# An antibody Fv against a DUF465 protein

The target is a DUF465 domain-containing protein, possibly represented here by a single domain. Its site is largely helical, with acidic residues and glutamines alongside a nonpolar patch of leucine, alanine and methionine.

Target sequence: MFHEFRDEISVLKASNPHFDKIFEQHNQLDDDIKTAEQQNASDAEINQMKKQKLKLKDEIHAMIMEYKEQQKPKHV

Starting Fv: VH: QITLKESGPTLVKPTQTLTLTCTFSGFSSDLNFTRVSWIRQPPGKALEWLALIIFLDVQANNPSLKSRLTVTKDTSKNQVVLTMTNMDPVDTATYYCARDDYGRKTIYWGQGTLVTVSS VL: DIQMTQSPSSLSTSVGDRVTITCRASQGISDELAWYQQKPGKAPKLLIYEASNLASGVASRFSGSGSGTDFTFTISSLQPEDVATYFCQQDDSPPYTFGQGTKLEIK

Co-folded model of the target and the binder:
């Protein structure tokens, strides 16, 4: 996920506890979706997991973009 | 400090129902989002995976024990509970709970509790 | 169920030696394989996850490799504190089965 931002992710995971937490939650949800599919969980449950994963992915991306903007040189 | 502790009876009679509770403390992550497993180990034998509970209380049970196992989360008490029906002497084992922490690249295990099933 | 077969079942070797333990799955599990260390009377400790990734706080002398059905766990230089039973677990599909273990002792 977001392999083009590997360096930014590494910095954010180390410096921002909230980012680290939501990144962890996103990764665990990948495993949970696989488990739910293997256990024939309802379509509603699987879709709710996928919606939560997408919500976390969007938040992760937004935090990466904000960090990248803060790293850009400013003009005088 | 992060800890898991299994609690429940140490002696159970055949046909009785076993209830074990795993109590978590020191975790920063929400129990609701975590993967929690139950595993047992008969004395001197290999580990056997019993069950898993994940987000939205979806569970996976070992098919050989499926009808005997129930796992529930109680997030208000920070606990996960295993119920195992119709106990038999072959179920004598040390029972462990374990909680995945993929962000920290580890799995936390409880110390285990020995449950003996005998007359 | 996916059967996990470990080899050898026991091993006796010297401090400083390279130790190799293998694990074979009865069907493909990609990289979904964990290695554990268990000392007598203690809970298992995760050493390697996803076949080759070192778990947090685990010494660098431990390593893992493999994918598919054949996996290898290595201790590059055996230390006295490494006396334990080692076992693999497949994480691909339930039931998440364990190998029978390899008891490691020092000569």
């Amino acid at each position: 996920m977001f392999h083009e931002f590997r360096d930014e992710i590494s910095v954010l995971k180390a410096s921002n506890p909230h980012f680290d937490k939501i990144f962890e939650q996103h990764n665990q949800l990948d495993d949970d979706i696989k488990t739910a599919e293997q256990q024939n969980a309802s379509d509603a449950e699987i879709n709710q997991m996928k919606k939560q994963k997408l919500k976390l992915k969007d938040e992760i991306h937004a935090m990466i973009m904000e960090y990248k903007e803060q790293q850009k040189p400013k003009h005088v | 400090q992060i800890t898991l502790k299994e609690s429940g009876p140490t002696l159970v009679k055949p046909t009785q129902t076993l209830t074990l509770t795993c109590t978590f403390s020191g975790f920063s992550s929400d129990l609701n989002f975590t993967r929690v497993s139950w595993i047992r180990q008969p004395p001197g034998k290999a580990l056997e995976w019993l069950a898993l509970i994940i987000f939205l209380d979806v569970q996976a049970n070992n098919p050989s024990l499926k009808s005997r196992l129930t796992v529930t989360k109680d997030t208000s008490k920070n606990q996960v509970v295993l119920t195992m029906t119709n106990m038999d002497p072959v179920d004598t084992a040390t029972y462990y709970c374990a909680r995945d922490d993929y962000g920290r690249k580890t799995i936390y295990w409880g110390q285990g509790t020995l449950v003996t099933v005998s007359s | 169920d996916i059967q996990m077969t470990q080899s050898p079942s026991s091993l006796s070797t010297s401090v400083g030696d390279r130790v190799t333990i293998t694990c074979r799955a009865s069907q493909g599990i990609s990289d979904e394989l964990a290695w554990y260390q268990q000392k007598p009377g203690k809970a298992p400790k995760l050493l390697i996850y996803e076949a080759s990734n070192l778990a947090s706080g685990v010494a660098s002398r431990f390593s893992g490799s493999g994918s598919g059905t054949d996996f290898t766990f290595t201790i590059s230089s055996l230390q006295p504190e490494d006396v334990a039973t080692y076992f693999c677990q497949q994480d691909d599909s339930p039931p998440y089965t364990f190998g029978q273990g390899t008891k490691l002792e020092i000569k």

All structures, and the effects of all sequence changes, come from computation rather than measurement. Binder residues are marked HC (heavy chain) or LC (light chain) and numbered sequentially along each chain; unmarked residues are the target's.

## The heavy-chain loops and their light-chain neighbors

The first variant has valine in place of HC Leu56, which lies against Glu45, Gln48 and Met49, and leucine in place of HC Asp101, which grazes Gln28. In summary, the prediction is a large setback. No reliable pose emerges. Valine may be too short, or the aspartate may support its loop, but the effects cannot be separated.

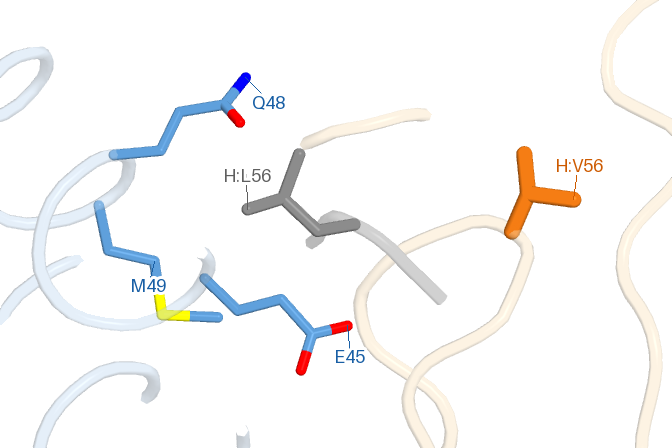
Valine (orange) in place of HC Leu56 (gray), overlaid on the earlier pose beside target residues Glu45, Gln48 and Met49 (blue). Only one of the repeated predictions is pictured each time, with dashes for its possible hydrogen bonds; only those that persist from model to model count as bonds in the text.

Next come valine in place of HC Thr34, which has no lasting target contact, and lysine in place of LC Ser93, which brushes Gln38. Through these changes, predicted affinity rises sharply, and both are carried forward. The new residues only skim Gln28 and Gln38, respectively, but HC Ile54 now reaches Met49, suggesting an indirect benefit from how the loops sit.

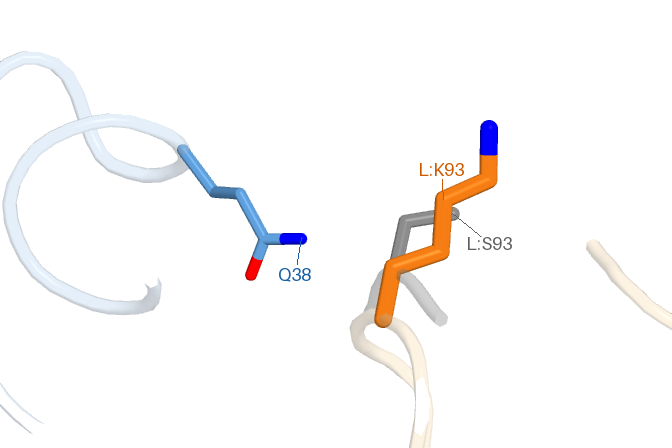
Lysine in place of LC Ser93, beside Gln38.

Another variant puts phenylalanine in place of HC Val34, near Gln28, and leucine in place of HC Ile54, which rests on Asp32, Thr35 and Met49. With these in place, the binder is predicted to fall far below the best design so far. The phenylalanine finds no stable contact, the leucine misses Met49, and contacts with Glu24, Lys34 and Glu45 are lost elsewhere. Added bulk or altered branching may shift the loops.

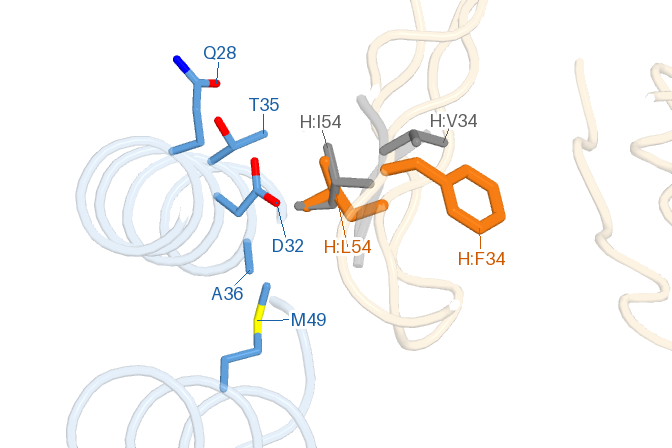
Leucine in place of HC Ile54 and phenylalanine in place of HC Val34, with Gln28, Asp32, Thr35 and Met49.

Arginine in place of HC Val34, beside Gln28, accompanies glutamine in place of LC Asp92, which makes a salt bridge to Lys34 and backbone hydrogen bonds to Lys34 and Gln38. When these are introduced, modelled binding weakens. The arginine merely grazes Gln28, the glutamine disengages, and HC Tyr102 loses its hydrogen bond to Asp31. Longer side chains may fit poorly at either position.

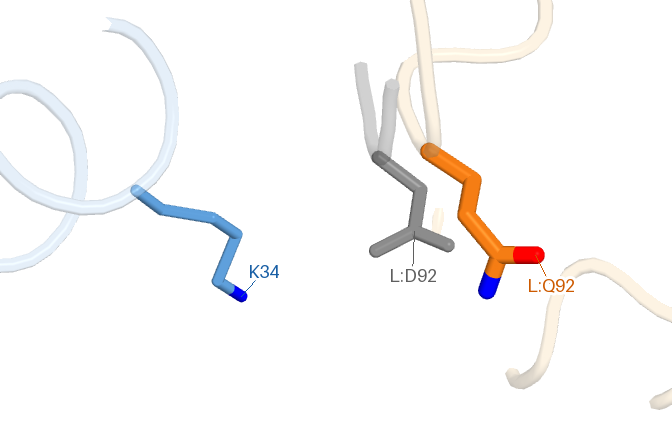
Glutamine in place of LC Asp92, with Lys34.

HC Phe33 contacts Gln52 and makes a backbone hydrogen bond to Gln28, while HC Phe55 lies against Leu29, Met49 and Gln52. Tyrosine in place of HC Phe33, with leucine in place of HC Phe55, is predicted to weaken binding greatly. The pose becomes uncertain. The added hydroxyl may be hard to accommodate, or leucine may cover the nonpolar patch less fully than a ring.

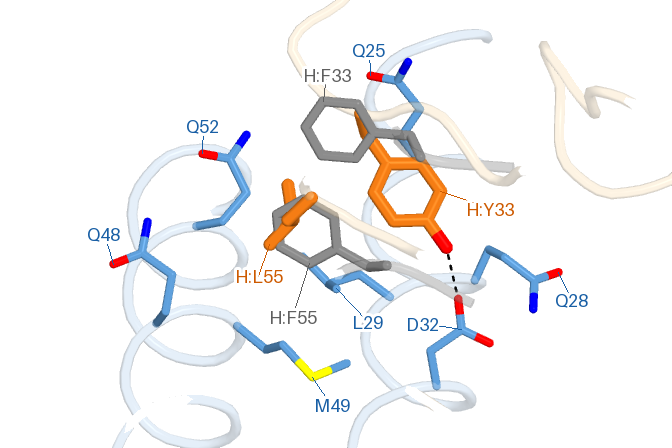
Tyrosine in place of HC Phe33 and leucine in place of HC Phe55, with Gln28, Leu29, Met49 and Gln52.

Phenylalanine in place of HC Leu56, which meets Glu45, Gln48 and Met49, is paired with isoleucine in place of LC Asp92, the partner of Lys34 and Gln38. On assessment, predicted binding is far poorer. The ring keeps only Gln48, the isoleucine holds no contact, and HC Ile54 slips off Thr35 and Met49. Shape appears to matter as well as hydrophobicity.

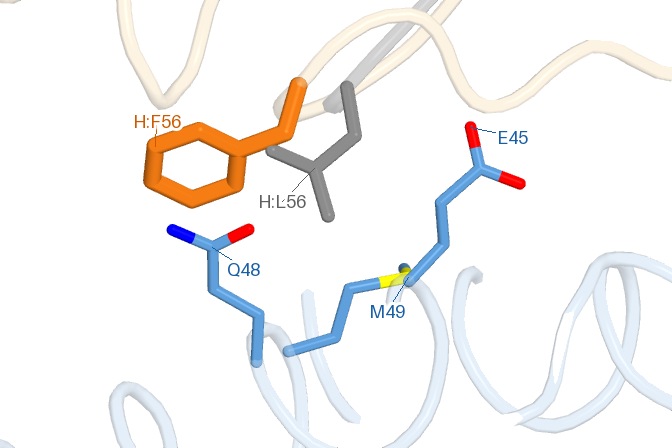
Phenylalanine in place of HC Leu56, with Glu45, Gln48 and Met49.

## The acidic pair, Asp31 and Asp32

Glycine in place of HC Arg35, which touches Gln28 and forms a salt bridge with Asp32, comes with histidine in place of HC Ala60, which sits against Gln39. The computed verdict is a large setback, without a dependable pose. Glycine cannot pair with Asp32, and histidine may crowd Gln39; either could be responsible.

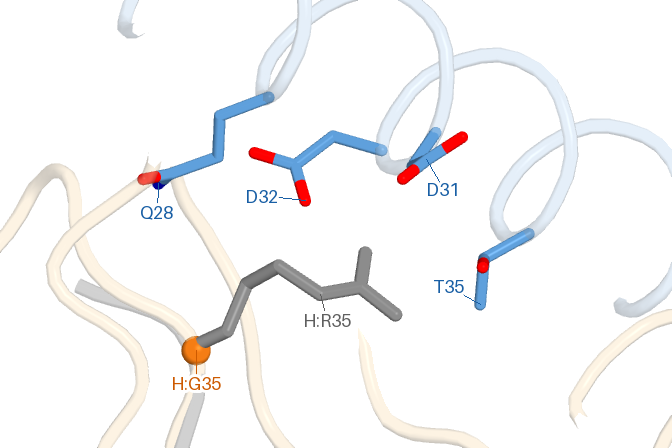
Glycine in place of HC Arg35, overlaid on the earlier pose with Gln28, Asp32 and Thr35.

Threonine in place of that same HC Arg35 is combined with phenylalanine in place of HC Tyr102, which lies along Glu24, Asn27 and Gln28 and hydrogen-bonds to Asp31. Through this pair, expected affinity falls steeply. The binder cannot be placed reliably, plausibly because the groups that engage both aspartates are gone.

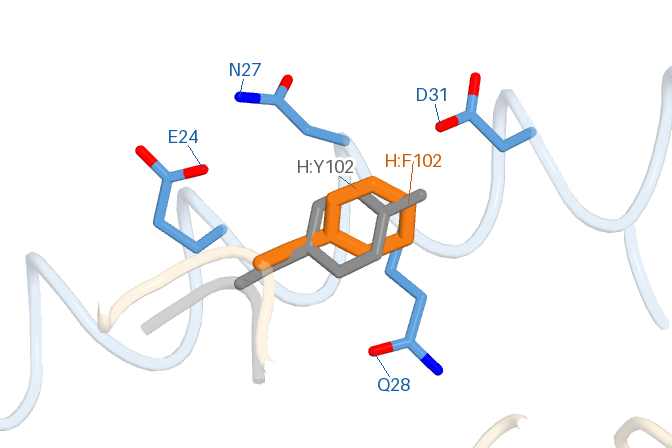
Phenylalanine in place of HC Tyr102, overlaid on the earlier pose with Glu24, Asn27, Gln28 and Asp31.

## The surface around Met49

The next variant has asparagine in place of HC Leu56, over Glu45, Gln48 and Met49, and glutamine in place of HC Lys105, which has no consistent contact. With both present, the binder is predicted to underperform the best design so far by a wide margin. Its pose is unresolved. A polar amide may pack poorly here, though losing positive charge against an acidic site could also matter.

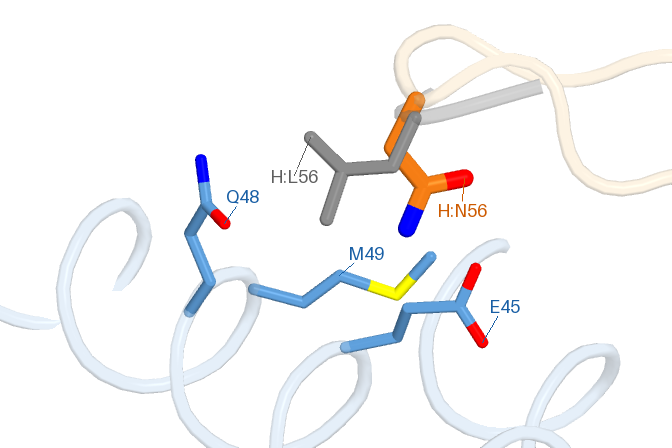
Asparagine in place of HC Leu56, overlaid on the earlier pose with Glu45, Gln48 and Met49.

HC Ile54 covers Asp32, Thr35 and Met49, and HC Val58 nestles among Ala36, Ala41, Glu45 and Met49. When tyrosine in place of HC Ile54 and glutamate in place of HC Val58 are introduced, modelled binding is greatly weakened. No convincing complex forms. Tyrosine may be too large, and glutamate would bring negative charge to a nonpolar patch bordered by Glu45.

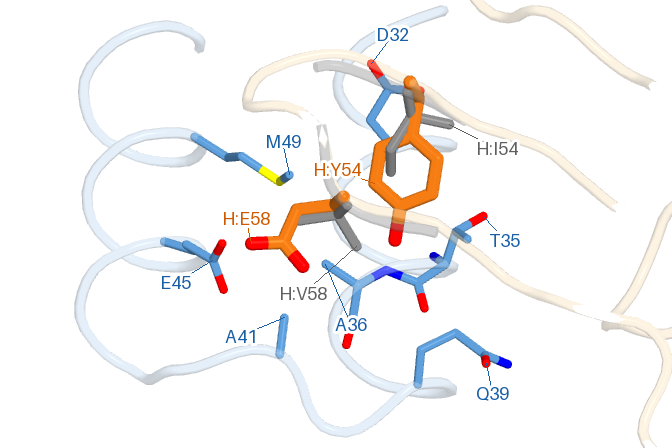
Tyrosine in place of HC Ile54 and glutamate in place of HC Val58, overlaid on the earlier pose with Asp32, Thr35, Ala36, Glu45 and Met49.

## The light chain and the third heavy-chain loop

In the best design so far, LC Glu32 sits near the like-charged Asp31, and LC Asp92 engages Lys34 and Gln38. Tryptophan in place of LC Glu32, with glutamine in place of LC Asp92, is predicted to weaken binding greatly. Neither newcomer holds a contact. HC Arg104 gains a salt bridge to Asp31, but this apparently cannot offset the losses, which include the bond from HC Tyr102 to that aspartate.

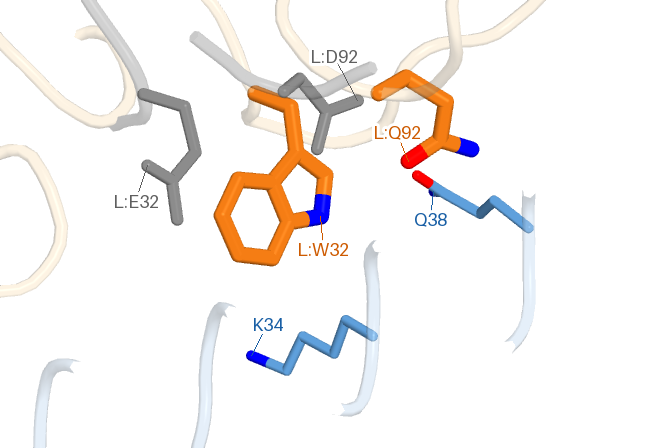
Glutamine in place of LC Asp92 and tryptophan in place of LC Glu32, with Lys34 and Gln38.

Glutamate in place of HC Tyr102, which spans Glu24 to Asp31, joins asparagine in place of LC Asp92, opposite Lys34 and Gln38. Assessed together, they give much weaker predicted binding. The pose is uncertain, but trading a ring for an acid among other acids is a plausible cause.

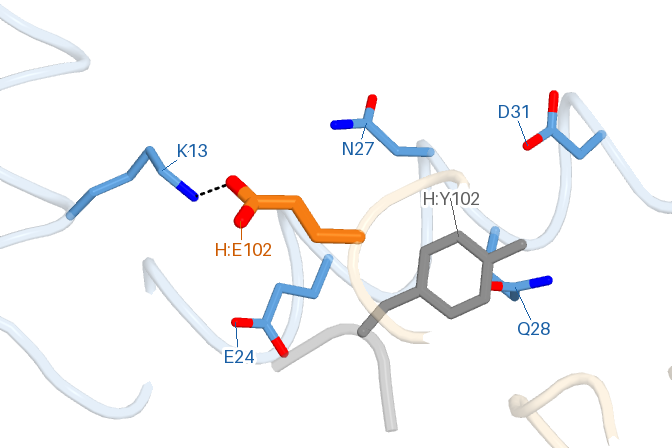
Glutamate in place of HC Tyr102, with Glu24, Asn27, Gln28 and Asp31.

Histidine in place of the same HC Tyr102 comes with tyrosine in place of HC Gln59, which brushes Gln39. The predicted result is a setback. The new tyrosine remains marginal, while histidine retains only Glu24. Its shorter reach probably costs the hydrogen bond to Asp31.

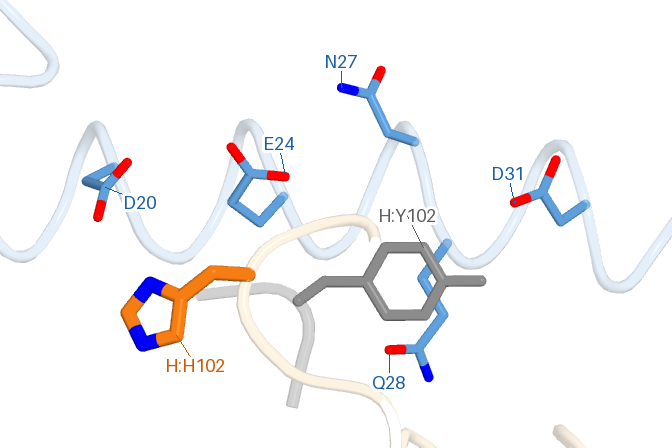
Histidine in place of HC Tyr102, with Glu24, Asn27, Gln28 and Asp31.

Serine in place of LC Asp92, the partner of Lys34 and Gln38, accompanies alanine in place of LC Pro94, which skims Gln38 and Gln39. Through these changes, predicted affinity rises, and both are kept. Serine gives up Lys34 but retains the backbone hydrogen bond to Gln38, and alanine stays peripheral. HC Phe55 gains Asp32 as HC Leu56 loses Met49. The aspartate's salt bridge thus seems dispensable; a compact serine or the removal of proline may help the loop settle.

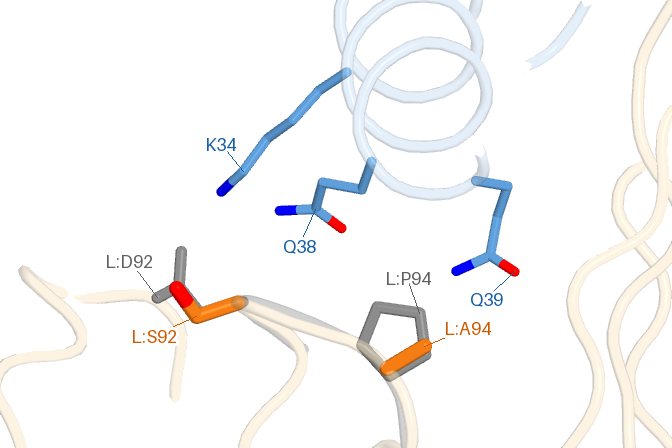
Serine in place of LC Asp92 and alanine in place of LC Pro94, with Lys34, Gln38 and Gln39.

## The helix from Leu29 to Gln38

This updated design receives valine in place of HC Phe55, which covers Leu29, Asp32, Met49 and Gln52, and tryptophan in place of LC Lys93, which grazes Gln38. So changed, the binder is expected to fall far short of the best design so far. No trustworthy pose results. Valine probably cannot fill the ring's space, although tryptophan's bulk may contribute.

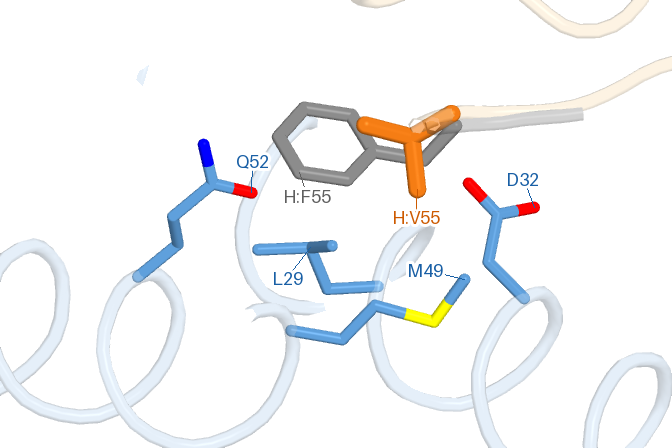
Valine in place of HC Phe55, with Leu29, Asp32, Met49 and Gln52.

HC Arg35 pairs with Asp32 and hydrogen-bonds to Thr35, while HC Gly103 just reaches Glu24. When tryptophan in place of HC Arg35 and alanine in place of HC Gly103 are introduced, computed binding is much weaker. The complex is poorly defined. The lost charge pair is a likely cause, though alanine could also strain its loop.

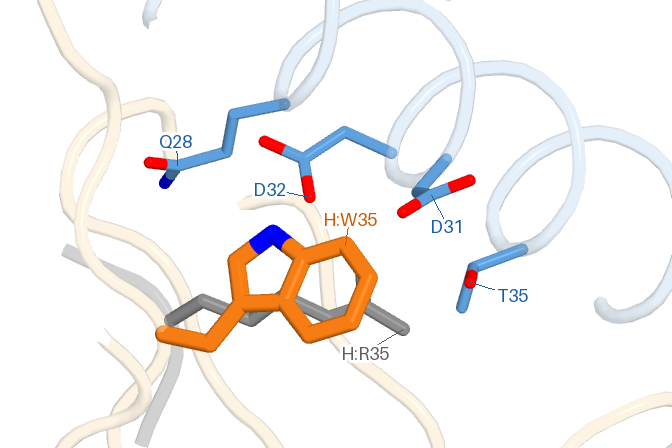
Tryptophan in place of HC Arg35, overlaid on the earlier pose with Gln28, Asp31, Asp32 and Thr35.

## The whole interface

The best design overall carries HC Val34 with LC Ser92, LC Lys93 and LC Ala94. It is predicted to bind far better than the start, with moderate confidence in its interface.

Final Fv: VH: QITLKESGPTLVKPTQTLTLTCTFSGFSSDLNFVRVSWIRQPPGKALEWLALIIFLDVQANNPSLKSRLTVTKDTSKNQVVLTMTNMDPVDTATYYCARDDYGRKTIYWGQGTLVTVSS VL: DIQMTQSPSSLSTSVGDRVTITCRASQGISDELAWYQQKPGKAPKLLIYEASNLASGVASRFSGSGSGTDFTFTISSLQPEDVATYFCQQDSKAPYTFGQGTKLEIK

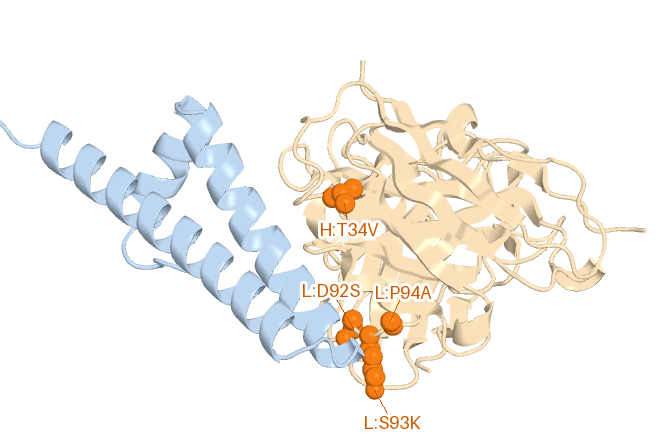
The final complex, with the target pale blue, the binder pale orange and side chains that differ from the start as orange spheres.

Because every change comes paired with another, preferences at single positions remain inferences. The predictions favor a closely fitted nonpolar core: HC Ile54 on Asp32 and Thr35, aromatic HC Phe55 on Leu29 and Met49, HC Leu56 along Glu45 and Gln48, and compact HC Val58 by Ala36 and Ala41. HC Phe33 and the small HC Ala60 flank it.

For polar contacts, they favor positive HC Arg35 opposite Asp32, the ring and hydroxyl of HC Tyr102 at Asp31, and a small LC Ser92 that preserves the backbone bond to Gln38. In the final model, LC Glu32 also pairs with Lys34, and LC Tyr96 hydrogen-bonds to Thr35.

The predictions argue against resizing the core residues, making them polar, or replacing the arginine and tyrosine that meet the aspartates. They favor keeping that center intact and making modest changes at its edges.